# Editing a helical minibinder against an outer membrane beta-barrel

The target is an outer membrane beta-barrel protein from a Burkholderiales bacterium.

Target sequence: MNAFSLTTLIAAATLSTLASAQSTDRGLYGELAYVRMDYKEPSVHTTTDAVRAFFGNNASDNVVVEAMVGAGVGNGSGTLLGVPYTTKINNMLGVFVKLRAKPTPELEIFGRIGYNRIGRTVEVLSFSNAEAGGDVAYGLGASLKVGARTYVTADYMSYYNVNNVSFQGASAGLRFRF

Starting binder sequence: SLKYMIIFLKIVLPILKIALKNIEEYKKKLDKKKKKKKDDKKEKKIDKEIELVELLIEAVNQQIIILEEELANQ

Predicted structure:
Amino acid sequence: MNAFSLTTLIAAATLSTLASAQSTDRGLYGELAYVRMDYKEPSVHTTTDAVRAFFGNNASDNVVVEAMVGAGVGNGSGTLLGVPYTTKINNMLGVFVKLRAKPTPELEIFGRIGYNRIGRTVEVLSFSNAEAGGDVAYGLGASLKVGARTYVTADYMSYYNVNNVSFQGASAGLRFRF
Amino acid sequence: SLKYMIIFLKIVLPILKIALKNIEEYKKKLDKKKKKKKDDKKEKKIDKEIELVELLIEAVNQQIIILEEELANQ
């Protein structure tokens, strides 16, 4: 089993474990977000959009374990030497530890580190190629309580950065405590 | 509450289905152009991706069923 298959299995197992543990409730949450993803290579820069879901479980007051899935919902485009190309995120799958602090009862700031696998497709004219890879992923963000169980969330994350290929993006969304 | 968790998983399910659609669209293009041995290796990797996403979809479906049964018994 290669590294990206192992990451996928770990994330699937983590998601299943979190779902099974929800019968005990309290400290479990879901989050849905929209991601504006910057895809960069030397001489190349596109943006593409994705939707992202986190499933989180509180390990302590300041530590959360999270599983993530995501899917691309738009194409990025650009040119290389006058030849147009498009990019698309196929899927994302990851596991993270989130460290959080609450300077006020309504405001949470956090950092997140984990491992993410991202698959993408690049298309040039009629030629198409898909690649997938995994990397350490990390980011910072904040959440603001807007209801009894609801937070608005914004973050910025690096999802992948290997061999001068990077995916980084800003996200905004809603977190709901179960 | 089990109800909110069920609703969330029901929203996660279409995200996974979009992921599956994205991968299947690439495979469809690859199948139409594939006539070489190199494409067989790429196709095997894509098939593995499809299988893993399908496994996630099935796991979410099974979890929704379990949670709906637990909710009904409360």

All structures and binding outcomes here are predictions, with no laboratory measurement behind them.

## The two helices and the barrel wall

The first mutant combines Y26->M in the binder's helix 1 with E49->Y in its helix 2. Y26 lies against target S128, N129 and A130, while E49 hydrogen bonds to target N91 and forms a salt bridge with R117. Predicted binding is much weaker, and no reliable pose emerges. Losing a broad ring, a charge pair or both could explain this.

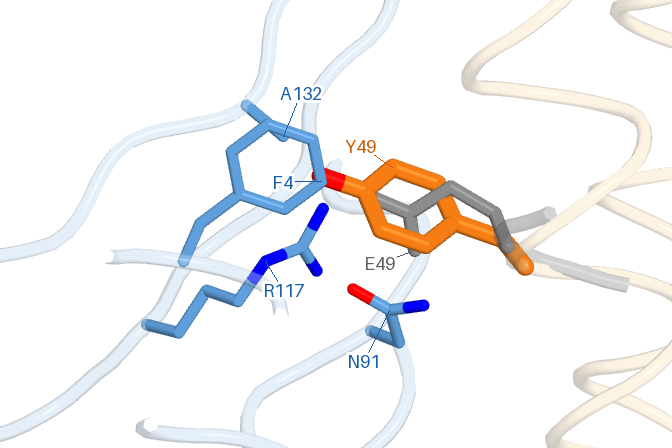
E49->Y is shown near target N91 and R117, with the old side chain gray, the new one orange and target residues blue. Here and below, any dashes link polar atoms that lie close in one sampled model; the description keeps to bonds found in a majority of the models.

Again from the starting design, M5->F and K29->N alter helix 1, where M5 touches target Q22 and F178, and K29 pairs with target E123. These edits are expected to hurt. F5 meets target F55 and F178, and N29 hydrogen bonds to E123. The lost salt bridge or the stiffer ring may be responsible.

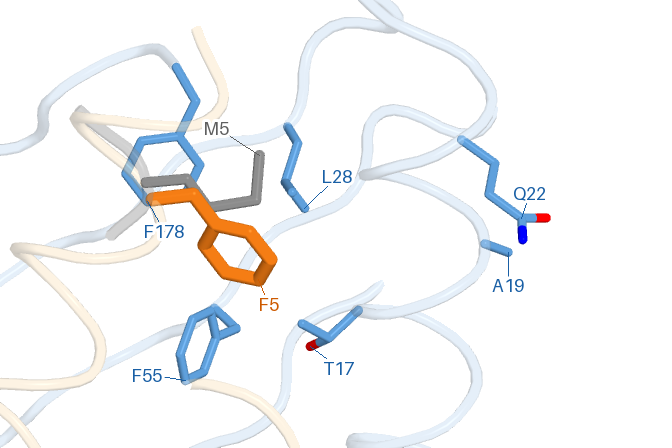
M5->F is shown with target Q22, F55 and F178.

L16->E and A19->T replace helix 1 residues that rest on target V69 and N91, respectively. The modelled interface deteriorates sharply, leaving the binder's placement uncertain. Burying a charge against valine is usually costly, and threonine may crowd the space that alanine fits.

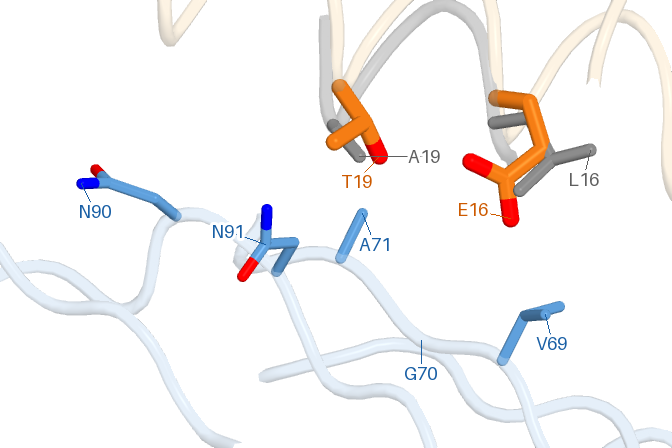
L16->E and A19->T are shown near target V69, N90 and N91.

Also in helix 1, L9->F changes a contact with target F55, and I23->V shortens a residue that grazes target N90 and N91. The pair is expected to enhance affinity, and this mutant becomes the best design so far. F9 stays on F55, and V23 settles against N90. Contact between aromatic rings and a closer fit for valine are both plausible contributors.

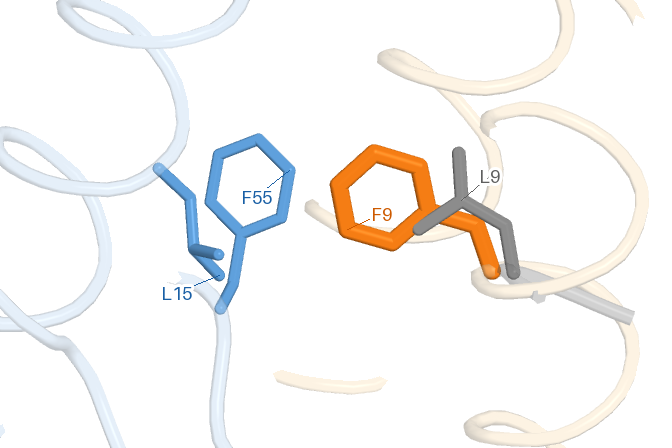
L9->F is shown with target L15 and F55.

## Helix 2 and the binder's ends

With F9 and V23 carried forward, K45->Y and Q63->L modify helix 2. K45 forms a salt bridge with target E131, and Q63 brushes target L15. Predicted binding is about the same, so neither edit is kept. Y45 covers target A130, E131 and A132 and hydrogen bonds to the A132 backbone. L63 meets target I10 and A11, and binder L55, E58 and A59 gain contacts near the target's N terminus. These gains may merely offset the lost charge pair.

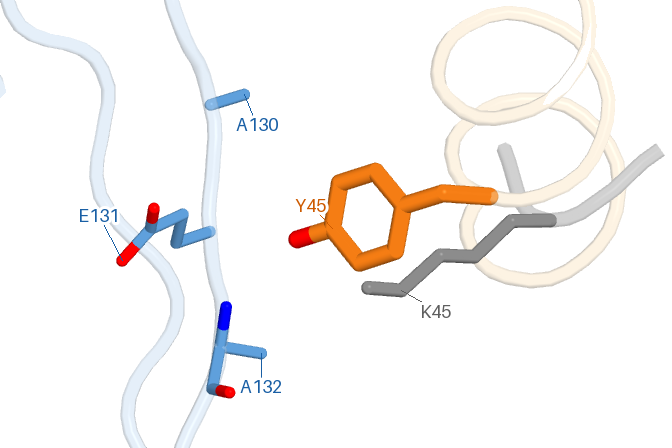
K45->Y is shown beside target A130, E131 and A132.

L2->V and E70->F lie at opposite ends of the binder. L2 has no lasting target contact, and E70 only skims target Q22. The combination is predicted to be very harmful. The binder adopts another pose, in which neither new residue holds a steady contact. The local contacts do not explain so large a loss.

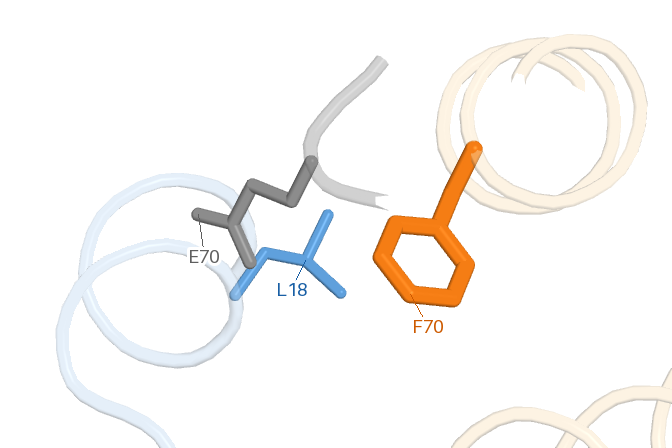
E70->F is shown with target L18.

Early in helix 1, Y4->F and M5->Q change a tyrosine touching target R149 and F178 and a methionine now touching target F55 and F178. The edits are predicted to be harmless but bring no gain, and are dropped. Binder F4 retains both partners, while Q5 keeps only F178. The tyrosine hydroxyl and this particular contact with F55 appear dispensable.

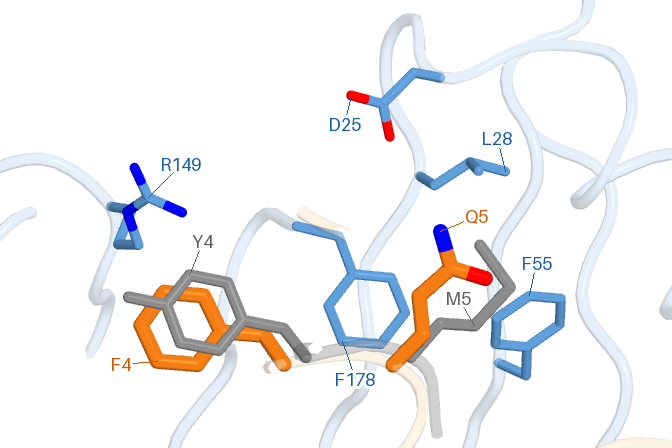
Y4->F and M5->Q are shown near target F55, R149 and F178.

K48->S and L55->Y replace helix 2 residues without stable target partners. The modelled interface is no better or worse, and the best design so far stands. S48 just reaches target F4, and Y55 finds no regular partner, which probably explains the indifference.

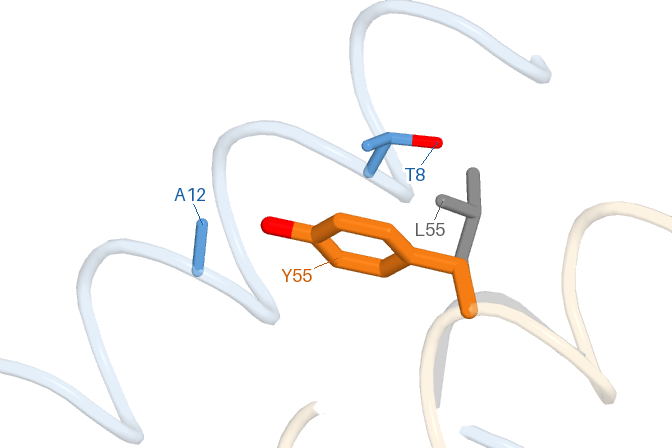
L55->Y is shown with target T8 and A12.

## The middle of the interface

I11->Y enlarges a helix 1 residue resting on target L32, and Q63->Y changes the helix 2 residue that brushes target L15. Together they are expected to reduce affinity. Y11 still meets L32, Y63 has no steady contact, and binder E25 loses its salt bridge to target K88. The added bulk may shift helix 1 enough to disturb that distant pair.

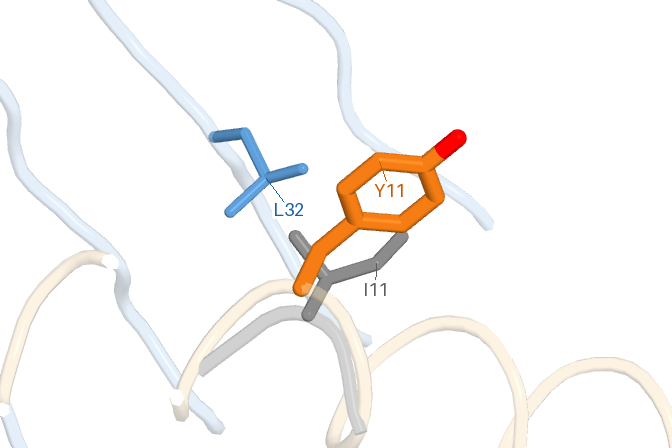
I11->Y is shown beside target L32.

N22->W and K29->R affect the later part of helix 1. N22 hydrogen bonds to the backbone of target G72, I89 and N90 and lies against K88 and N90, while K29 pairs with target E123. Predicted binding is far weaker, with no dependable pose. Since arginine preserves the charge, tryptophan is the likelier culprit: it is bulky and cannot reproduce the amide's hydrogen bonds.

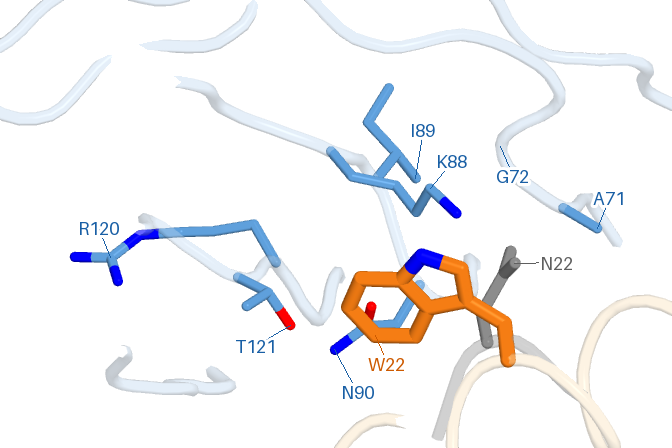
N22->W is shown among target G72, K88, I89 and N90.

Y4->D removes the helix 1 ring lying on target R149 and F178, and L52->M changes a helix 2 residue now touching target R117. The modelled interface improves, making this the best design so far. D4 only grazes F178, whereas M52 reaches both target T8 and R117. Binder K29 loses some packing on target E123 but keeps the salt bridge. Flexible methionine may fill its space better, and aspartate may suit the start of a helix, though their effects cannot be separated.

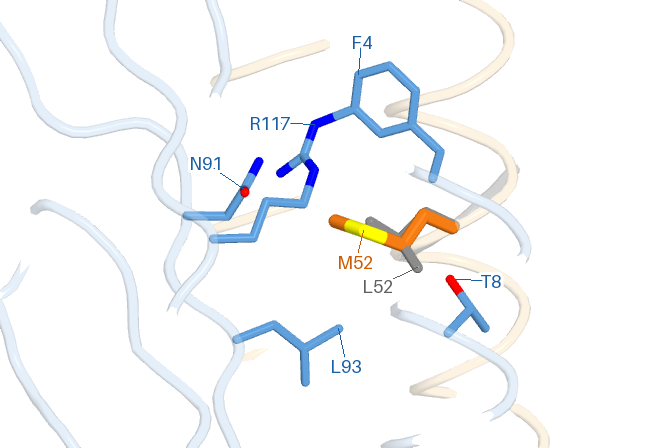
L52->M is shown with target T8, L93 and R117.

The design now also carries D4 and M52. S1->D changes its first residue, which lightly touches target R149 and F178, and L56->V shortens a helix 2 contact with target L93. Affinity is expected to stay much the same, and the edits are set aside. D1 keeps the faint contacts, and V56 merely brushes target V69, suggesting that the contact with L93 contributes little.

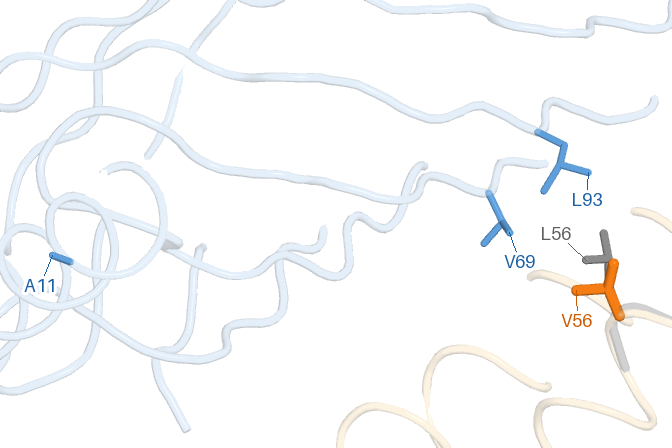
L56->V is shown near target V69 and L93.

M5->F returns, this time with A19->G. M5 now contacts target L28, F55 and F178, and A19 sits on target N91. The pair is expected to hurt badly, and the binder cannot be placed with confidence. Glycine removes a methyl contact and tends to destabilize helices, but F5 also appeared in an earlier unfavorable mutant, so either may contribute.

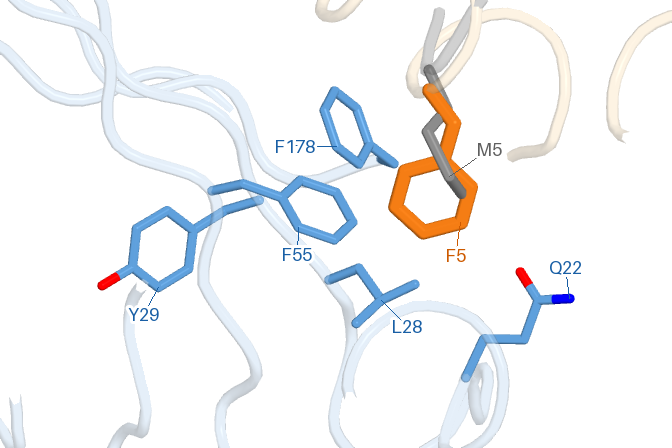
M5->F is shown with target L28, F55 and F178.

In helix 2, I46->Y replaces a residue skimming target A130, and L56->R replaces the leucine on target L93. The modelled interface deteriorates greatly. In a changed pose, Y46 grazes target N163 and R56 lies against target F4. Valine was tolerated at position 56, so arginine's charge or length may be the problem, although the larger Y46 could also displace the binder.

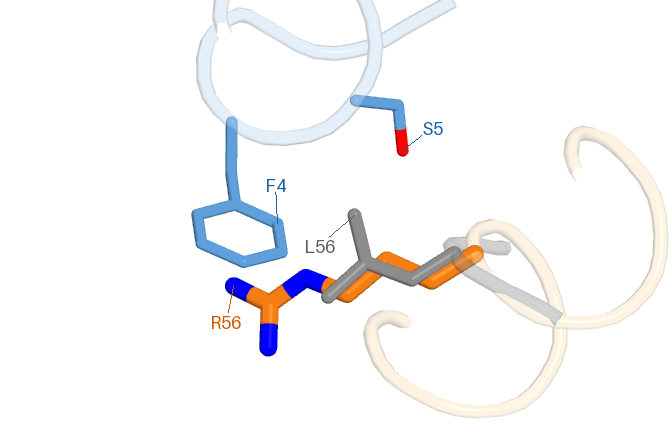
L56->R is shown near target F4 and S5.

N22->F and Y26->L alter neighboring turns of helix 1, where N22 bonds to the target backbone and Y26 covers target S128 through A130. Both edits together are predicted to be severely harmful, and no convincing pose remains. Phenylalanine cannot supply the side-chain hydrogen bonds, and leucine probably covers less surface than tyrosine.

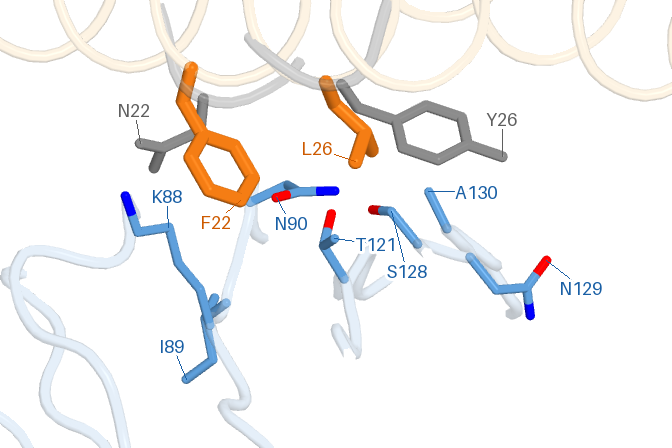
N22->F and Y26->L are shown near target K88, N90, S128 and N129.

## The nonpolar patch and its surroundings

V12->I extends a helix 1 residue in light contact with target A53 and V69, while E70->M removes what is now a hydrogen bond to target Q22. Predicted binding is essentially unchanged, and neither edit is retained. I12 touches the same partners just as lightly, M70 meets target S20 and A21, and binder F8 gains target F54. The new packing may balance the lost bond.

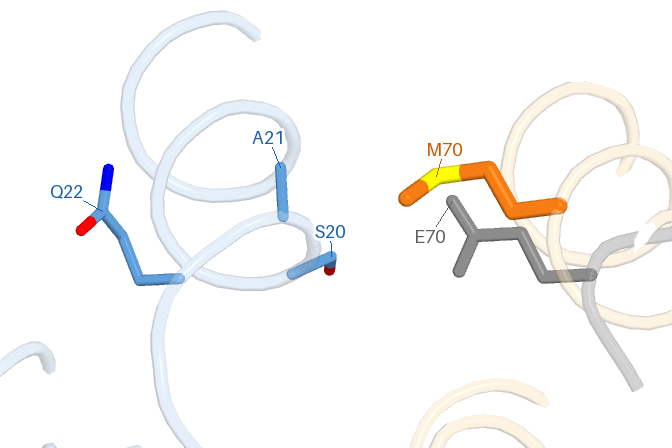
E70->M is shown with target S20, A21 and Q22.

D4->P is paired with another use of L56->V. D4 grazes target F178, and L56 rests on target L93. The edits are expected neither to help nor to hurt, so the best design so far stays. P4 lies against target F176 and F178, and V56 keeps L93 this time. Proline is probably tolerated because it sits so near the start of the helix.

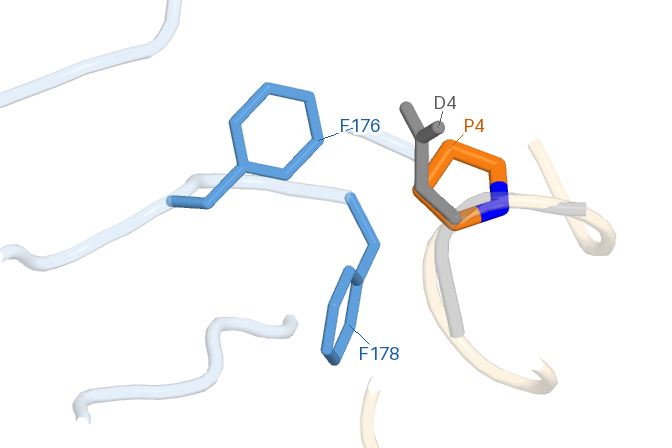
D4->P is shown beside target F176 and F178.

F8->M and N22->D both change helix 1. F8 spreads over target G30, E31, L32, A53, F55 and F178, and N22 bonds to the backbone of target G72, I89 and N90. This mutant is expected to reduce affinity drastically, and it yields no trustworthy pose. Methionine lacks the ring's flat surface, and aspartate, though close to asparagine in shape, cannot donate hydrogen bonds to backbone carbonyls. Either loss could be decisive.

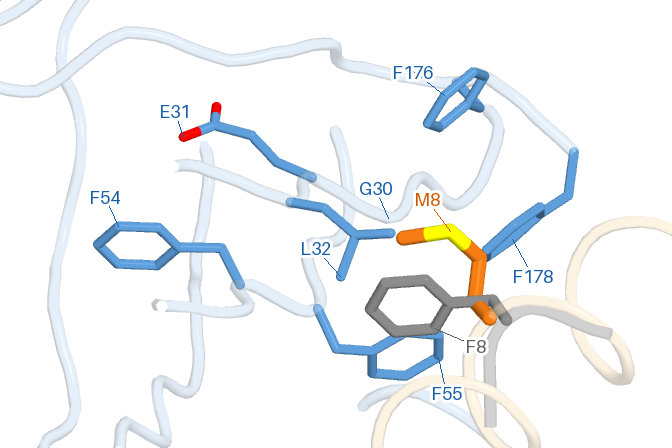
F8->M is shown with target G30, L32, F55 and F178.

## What the target favors

The best design overall carries Y4->D, L9->F, I23->V and L52->M. Its interface is confidently modelled, and its predicted binding is stronger than that of the starting design.

Final binder sequence: SLKDMIIFFKIVLPILKIALKNVEEYKKKLDKKKKKKKDDKKEKKIDKEIEMVELLIEAVNQQIIILEEELANQ

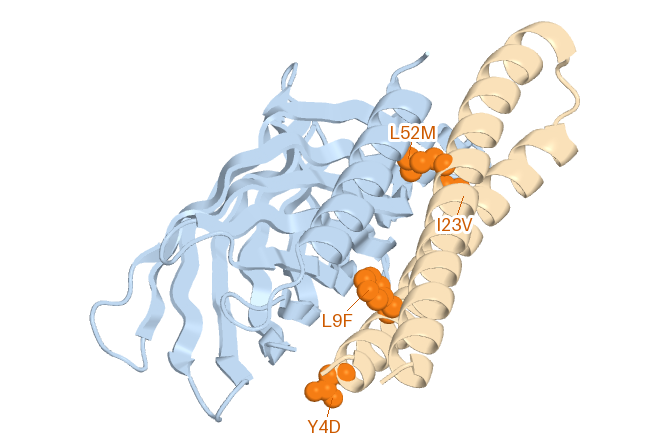
The final complex has the target in pale blue, the binder in pale orange and side chains that differ from the start as orange spheres.

Because every mutant combines edits, preferences at single positions remain inferences. The predictions favor a nonpolar face on helix 1, with binder F8 and F9 by target F55, and aliphatic I11, I15, L16 and I18 along target L32, V51 and V69 through V73. Farther along, they favor compact binder residues A19 and V23 against target N91 and N90, the amide of N22 on the target backbone, and the ring of Y26 over target S128 through A130.

The favored design also pairs binder E25, K29 and E49 with target K88, E123 and R117, respectively. In helix 2, flexible M52 reaches target T8 and R117, and position 56 accepts leucine or valine near target L93. Binder positions 1, 4, 12, 45, 48 and 55 appear permissive.

The predictions argue against replacing N22, Y26 or A19, removing the ring at position 8, or placing charge at 16 or 56. Extra aromatic bulk at 5, 11, 46, 49, 63 or 70 also appears only in mutants with weaker predicted binding.